# Nanobody design against a tail assembly chaperone

The target was a tail assembly chaperone from Hyphomicrobiales.

Target sequence: MSTFEFDGFDAYSLDENLENGQGVTIEYDDGRRFTIHRAGGANKRFGQLLSARMKPLARKIETGTLPDETANRILAEVYAATVIIGWEGITSKGQPVPFTAENVVAFLLAMPEVFTAIRQDANNLANFRREATEIAAKN

Starting nanobody, numbered sequentially along the chain: QVQLQESGGGLVQAGGSLRLSCAASGSKYLPDSMGWYRQAPGKQREFVAISLLRTTNYAGSVKGRFTISRDNAKNTVYLQMNSLEPEDTAVYYCNVKHLFFEYWGQGTQVTVSA

Predicted complex (target, then binder):
Amino acid sequence: MSTFEFDGFDAYSLDENLENGQGVTIEYDDGRRFTIHRAGGANKRFGQLLSARMKPLARKIETGTLPDETANRILAEVYAATVIIGWEGITSKGQPVPFTAENVVAFLLAMPEVFTAIRQDANNLANFRREATEIAAKN
Amino acid sequence: QVQLQESGGGLVQAGGSLRLSCAASGSKYLPDSMGWYRQAPGKQREFVAISLLRTTNYAGSVKGRFTISRDNAKNTVYLQMNSLEPEDTAVYYCNVKHLFFEYWGQGTQVTVSA
């Protein structure tokens, strides 16, 4: 079975290697960087893990009774497992913090505004285009 | 649970200005997005403006006239509406997204007279 690769449309075309391979590196503070996959698209593990974690909570989500702290922890765990693939320059009291899933979760929970920024960047299609040098104008 | 308090609507002559406010309470986390939609009589609810953490976006019909801003310390979003036209008459709704959840305000009426 052949699959077409259509020419052109670079402003709309996604790069699977950015989405789920090497990722994209984004600086959030001076010298402090995260390398991330897309939260979706070619990163199928993100959707699979999130669905698995949300399925037993469906009633609480539907009725609005899931505590914010629980929701935030689940998202942090899913992001640490499937979206955040590296970091640089993250220190505690001047010492580098090793890149581990546990430490990533701890960071995301301690730094909720940075976590929000990471989620927004992981969902921003412009970060994962074949020519990741332009953000399309919005109407 | 997030609770929304909207204010700032009213009646204004064409060319005038209004400022809408929407305060979000009930969560210790900054909302992922805060924005405004509007619904004129007999029409579908339409997007007006959204403030993400680091970016904003506007409907084409309001660009240059409306400005969205956030006060993150108060979890409050504002919509400054300048050069108002009768076509801006609508109920304006605050919309907040946070984590798995989406919240809507009750709406505030904006009426622009010719």

Structures and outcomes alike were computed, not measured, with each effect judged by comparing predicted interfaces.

## The binder's CDR loops

The first step swapped the binder's Arg54 to Ile in CDR2. The starting design, which served as the reference, had no reliably placed complex, so the arginine had no known partners. The variant underperformed in silico. Its placement was also uncertain, leaving no contacts to explain the cost of trading a positive charge for a branched hydrocarbon.

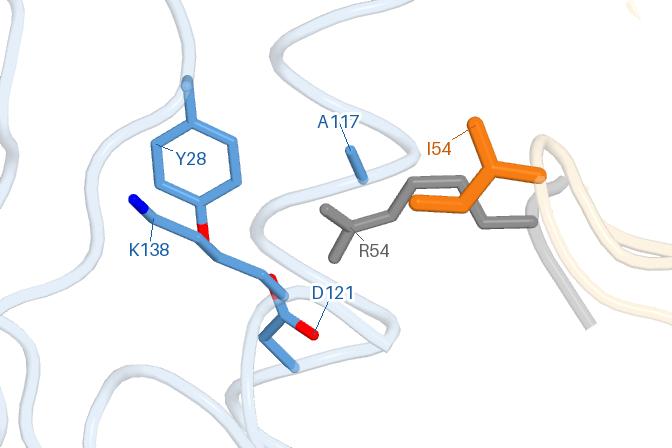
Arg54 to Ile near the target's Tyr28, Ala117, Asp121 and Lys138, with the old side chain gray, the new one orange and target residues blue. These views use one predicted model apiece and draw its polar contacts as dashes; a bond that most other predictions lack is treated as absent in the text.

The second step combined Asp32 to Gln in CDR1 with Arg54 to Leu and Tyr58 to Met in CDR2, all at positions without established contacts. Predicted binding was weaker than for the reference. The binding mode remained unresolved, and no single swap could be blamed.

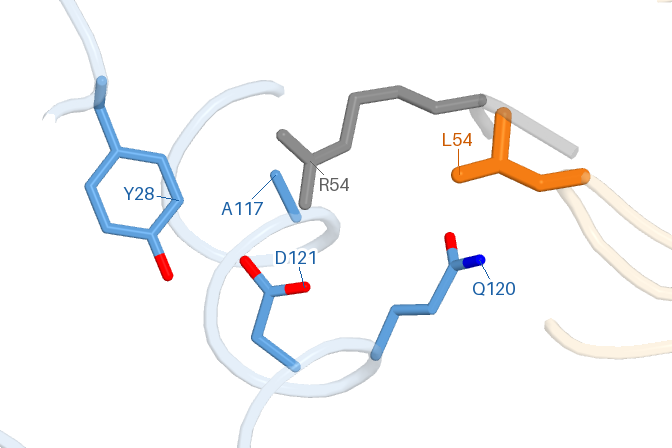
Arg54 to Leu, with the target's Tyr28, Ala117, Gln120 and Asp121.

Next came Tyr29 to Phe in CDR1, removing the hydroxyl from a ring whose partners were unknown. This design underperformed the reference in silico. It found no dependable position on the target, so the reason stayed open.

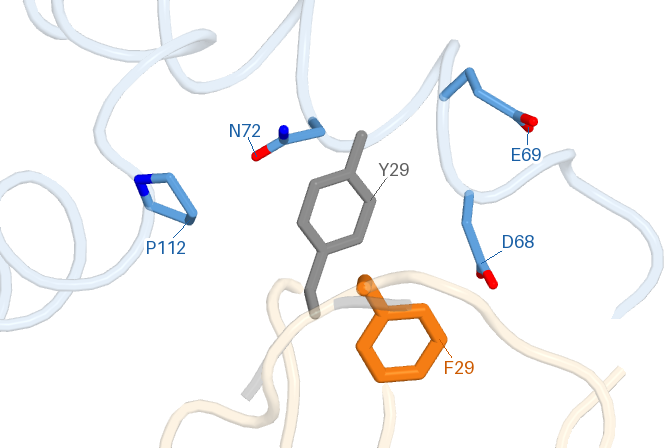
Tyr29 to Phe, with the target's Asp68, Glu69, Asn72 and Pro112.

The fourth step made Leu52 to Gln and Arg54 to Tyr in CDR2, along with His98 to Asp in CDR3. None of the old residues had assignable contacts. The combination was predicted to bind more weakly, again without a trustworthy complex. Every variant lacking Arg54 had lost ground, hinting that the arginine was useful, although only the isoleucine swap tested it alone.

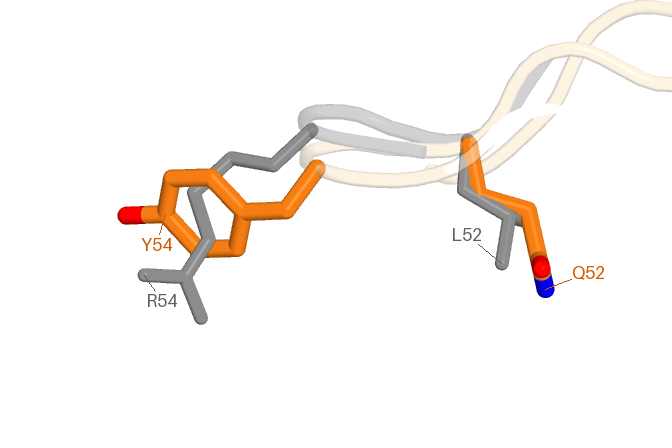
Arg54 to Tyr and Leu52 to Gln, with the old binder laid onto the new pose and no target residue close enough to draw.

The fifth step changed Asn57 to Tyr, enlarging a CDR2 residue with no known partner. The result was an underperformance in silico, with no settled interface to account for it. The starting design remained the reference.

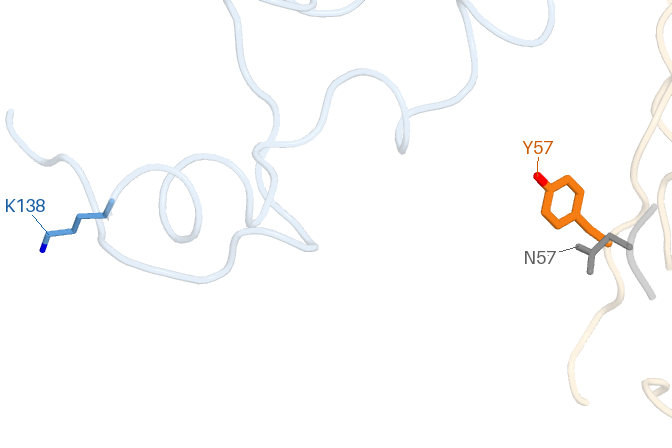
Asn57 to Tyr, with the target's Lys138.

The sixth step swapped Phe100 to Met in CDR3, where the phenylalanine's contacts were likewise undefined. The variant was predicted to bind far more tightly and became the reference. A credible complex emerged, with Met100 nestled against the target's Leu50, Met54, Ala71 and Leu75, a hydrophobic patch formed by helical residues. Both side chains are nonpolar, so shape was the likely difference: a slender, flexible methionine can follow contours that a rigid ring cannot.

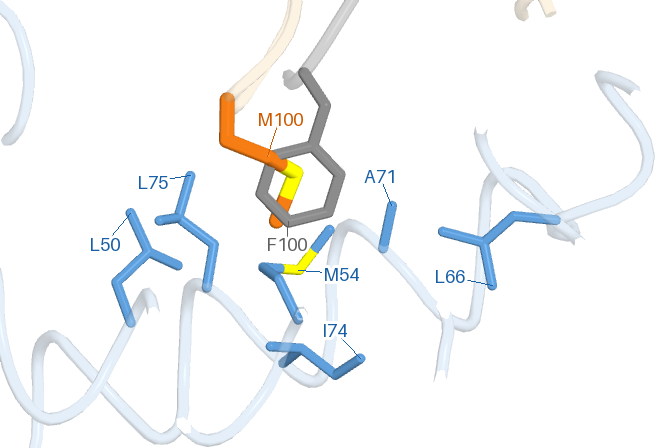
Phe100 to Met, with the target's Leu50, Met54, Leu66, Ala71, Ile74 and Leu75.

## Around the target's Asp68, Arg119 and Gln120

In the seventh step, the swap was Ser27 to Thr in CDR1, where the serine had donated a hydrogen bond to the target's Asp68. The new design outperformed the reference in silico and replaced it. Threonine kept the same bond, so the contacts did not explain the gain. Its extra methyl group may have restricted the loop's motion while preserving the hydroxyl.

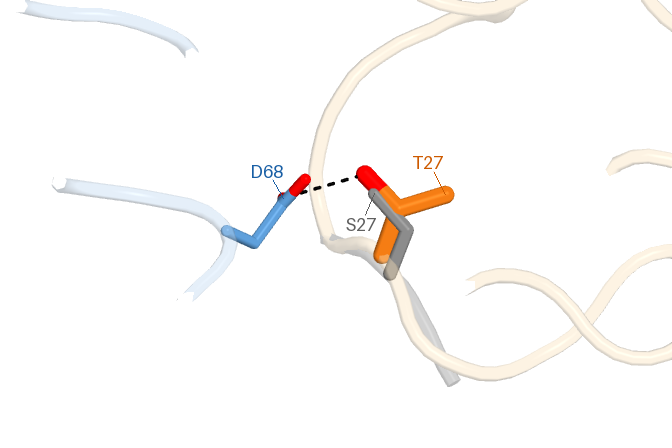
Ser27 to Thr, with the target's Asp68.

The eighth step took Asp32 to Tyr in CDR1. The aspartate had formed a salt bridge with the target's Arg119. Predicted binding became far weaker, and the swap was dropped. Tyr32 lay against the target's Arg119 and Gln120 and hydrogen-bonded to Gln120 through its backbone. The binder's Leu53 also reached Gln120, while Met100 lost touch with the target's Leu50. The new contacts apparently could not repay the loss of a charge pair and the disturbance at the hydrophobic patch.

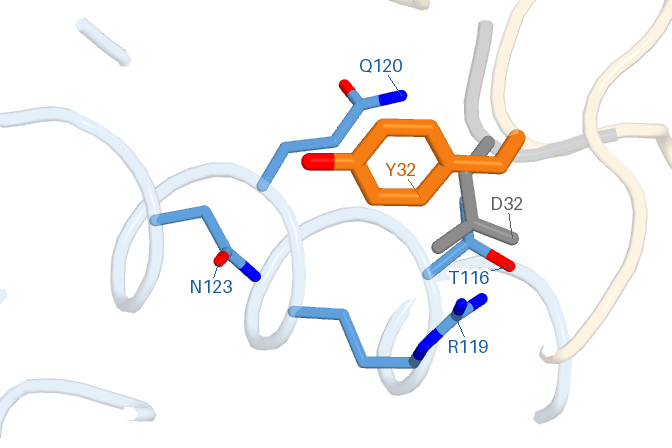
Asp32 to Tyr, with the target's Thr116, Arg119, Gln120 and Asn123.

The ninth step joined Thr27 to Asn in CDR1 with Leu52 to Asn and Thr55 to Ser in CDR2. Thr27 had hydrogen-bonded to the target's Asp68, while Leu52 had rested against the target's Gln120 and Thr55 had grazed it. Together the swaps outperformed the reference in silico, and all were carried forward.

Asn52 stayed against Gln120 and added a hydrogen bond, as one amide can with another. Ser55 still only brushed Gln120, and the binder's Leu53 lost its backbone bond to it. Asn27 made just slight contact with Asp68, but the binder's Lys28 and Tyr29 gained backbone hydrogen bonds to that aspartate, and Lys28 also settled against it. Better seating of CDR1 or the amide pairing could have helped, but no swap was isolated.

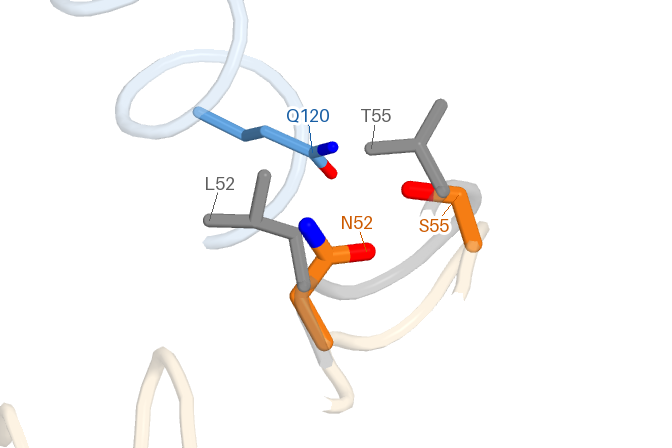
Leu52 to Asn and Thr55 to Ser, with the target's Gln120.

## The side chains of CDR3 and CDR1

The tenth step swapped Phe101 to Ile in CDR3. The ring had covered the target's Met54, Ile61 and Leu66. This variant underperformed by a wide margin in silico and was set aside. Ile101 reached only Ile61, and over in CDR2, Arg54 lost its hydrogen bonds to the target's Gln120 and Ala117 backbone, along with its packing against Ala117. Being hydrophobic was evidently not enough. The shorter side chain probably failed to span the patch and let the binder shift.

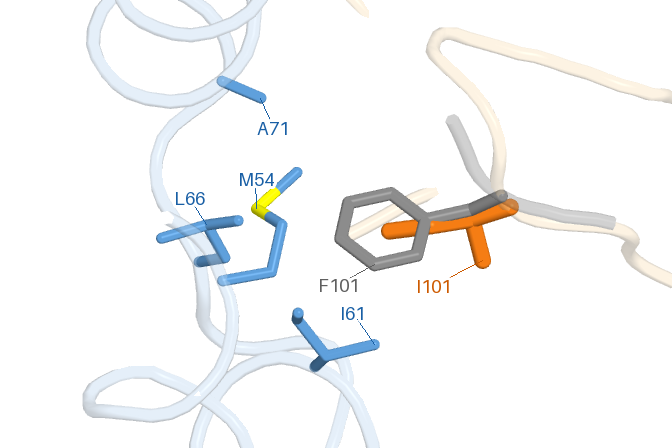
Phe101 to Ile, with the target's Met54, Ile61, Leu66 and Ala71.

The eleventh step was Lys28 to Tyr in CDR1. The lysine had lain along the target's Asp68 and Glu69, bonding to the former through its backbone and forming a salt bridge with the latter. With tyrosine, the design was predicted to bind much more weakly and was not kept. The complex could no longer be placed reliably. A bulky, neutral ring was plausibly a poor substitute for a flexible positive side chain on this acidic stretch.

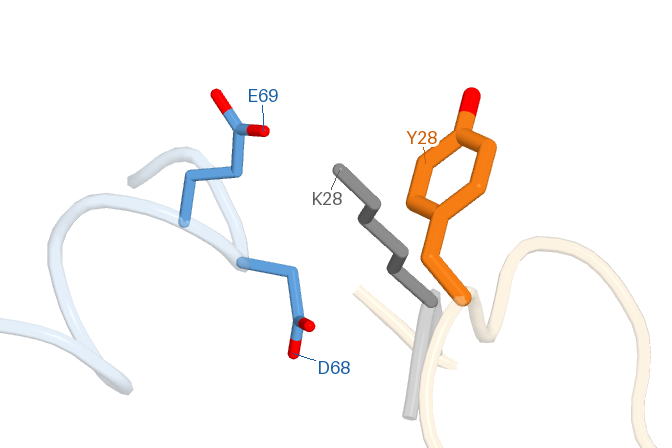
Lys28 to Tyr, with the target's Asp68 and Glu69.

The twelfth step revisited Tyr29 to Phe, now within a defined interface. The tyrosine had contacted the target's Asp68, Glu69, Asn72 and Pro112, with a backbone hydrogen bond to Asp68. The swap underperformed heavily in silico, leaving the reference unchanged. Phe29 merely skimmed Asp68, and the binder's Lys28 lost its hold on Asp68 and its salt bridge with Glu69, although Asp32 gained contact with the target's Thr116. The lost tyrosine bond had come from the backbone, so the hydroxyl's role was not directly explained. It may have suited the ring to these largely polar surroundings and kept the loop seated.

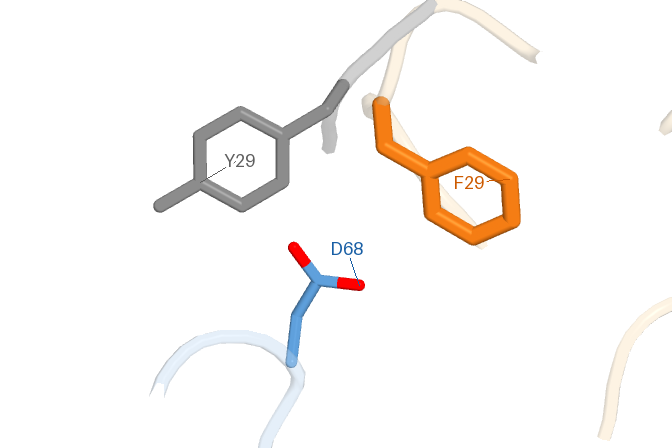
Tyr29 to Phe near the target's Asp68, with the old binder laid onto the new pose.

The thirteenth step combined Lys28 to Pro, Tyr29 to His and Phe101 to Tyr. The old CDR1 pair had gripped the target around Asp68 and Glu69, and Phe101 had covered its Met54, Ile61 and Leu66. Much weaker binding was predicted, and the design was discarded. No dependable complex remained. Proline lacks both a charge and a backbone hydrogen to donate, histidine offers a smaller ring, and tyrosine would bring a hydroxyl to a nonpolar patch. Any of these could have contributed.

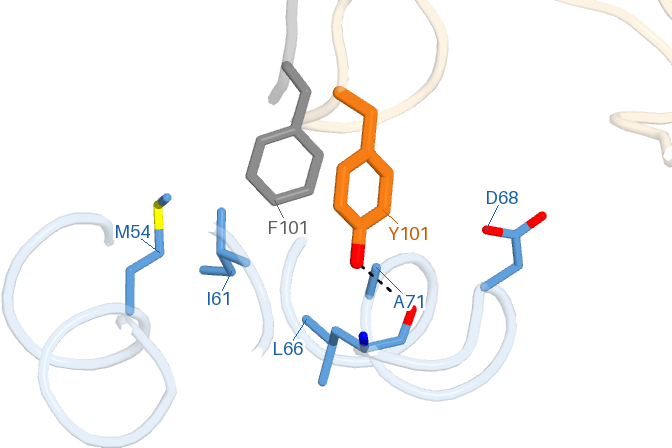
Phe101 to Tyr, with the target's Met54, Ile61, Leu66, Asp68 and Ala71.

The fourteenth step changed Asn27 to Arg, at a CDR1 position in only light contact with the target's Asp68. It fell far short of the reference in silico and was not retained. Arg27 found no lasting partner. The binder's Lys28 and Tyr29 lost their backbone bonds to Asp68, and Tyr29 slipped off the target's Glu69. Since serine, threonine and asparagine had all been accommodated, arginine was probably too large for this loop arrangement, despite its complementary charge.

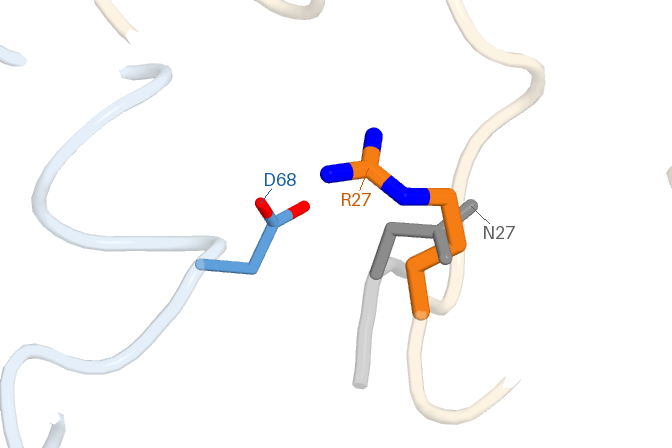
Asn27 to Arg, with the target's Asp68.

The fifteenth step made Tyr29 to Asn, Leu99 to Gly and Phe101 to Trp. Tyr29 had spanned the target's Asp68, Glu69, Asn72 and Pro112, Leu99 had leaned on its Ala71, Asn72 and Leu75, and Phe101 had covered its Met54, Ile61 and Leu66. The variant was predicted to bind far more weakly and was dropped. Its placement became uncertain. Shrinking residues 29 and 99 probably removed useful packing, and tryptophan may have crowded the patch, but the effects could not be separated.

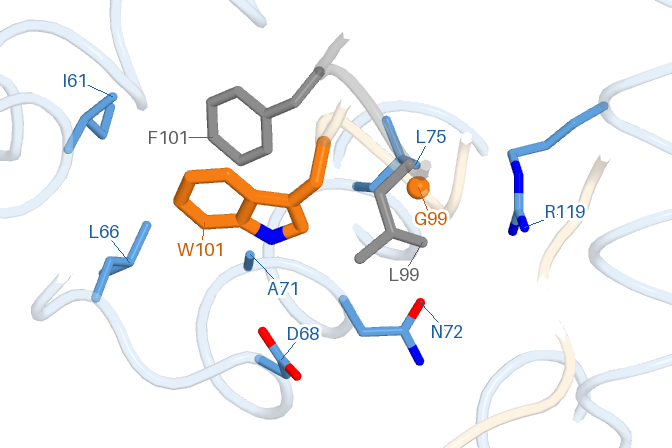
Phe101 to Trp and Leu99 to Gly, with the target's Ile61, Leu66, Asp68, Ala71, Asn72, Leu75 and Arg119.

## The whole interface

The best design was the reference from the ninth step, carrying Ser27 to Asn, Leu52 to Asn, Thr55 to Ser and Phe100 to Met. It far outperformed the start in silico, with a confidently predicted interface.

Final nanobody sequence: QVQLQESGGGLVQAGGSLRLSCAASGNKYLPDSMGWYRQAPGKQREFVAISNLRSTNYAGSVKGRFTISRDNAKNTVYLQMNSLEPEDTAVYYCNVKHLMFEYWGQGTQVTVSA

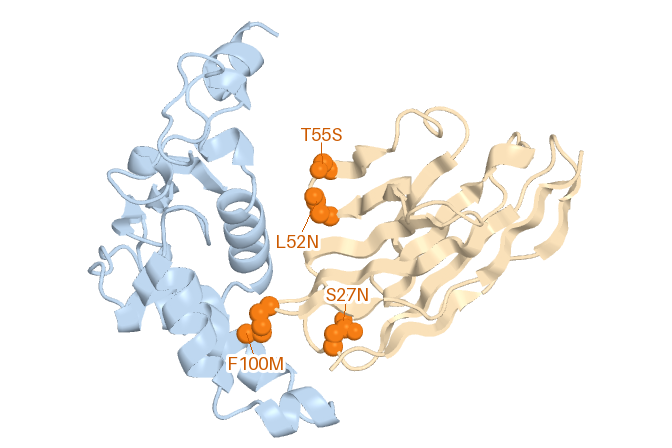
The final complex, with the target pale blue, the binder pale orange and side chains that differ from the start as orange spheres.

The predictions favored well-shaped nonpolar side chains in CDR3 against the target's hydrophobic patch: Leu99 beside Ala71 and Leu75, flexible Met100 against Leu50, Met54, Ala71 and Leu75, and Phe101 across Met54, Ile61 and Leu66. Methionine at position 100 was the clearest single gain.

At the target's acidic Asp68 and Glu69, they favored the binder's positive Lys28, hydroxyl-bearing Tyr29 and a small polar residue at 27, with the backbone free to bond to Asp68. The binder's His98 also hydrogen-bonded there, though it was never varied alone.

Along the target's helix bearing Arg119, the favored design used charged and polar partners: Asp32 for Arg119, Asn52 for Gln120, and Arg54 for the Ala117 backbone, Gln120 and a salt bridge with Asp121.

By these predictions, the things to avoid were a large side chain at binder position 27, an aromatic ring in place of the charge at 28 or 32, loss of the hydroxyl at 29 or the arginine at 54, and a shorter side chain at 101.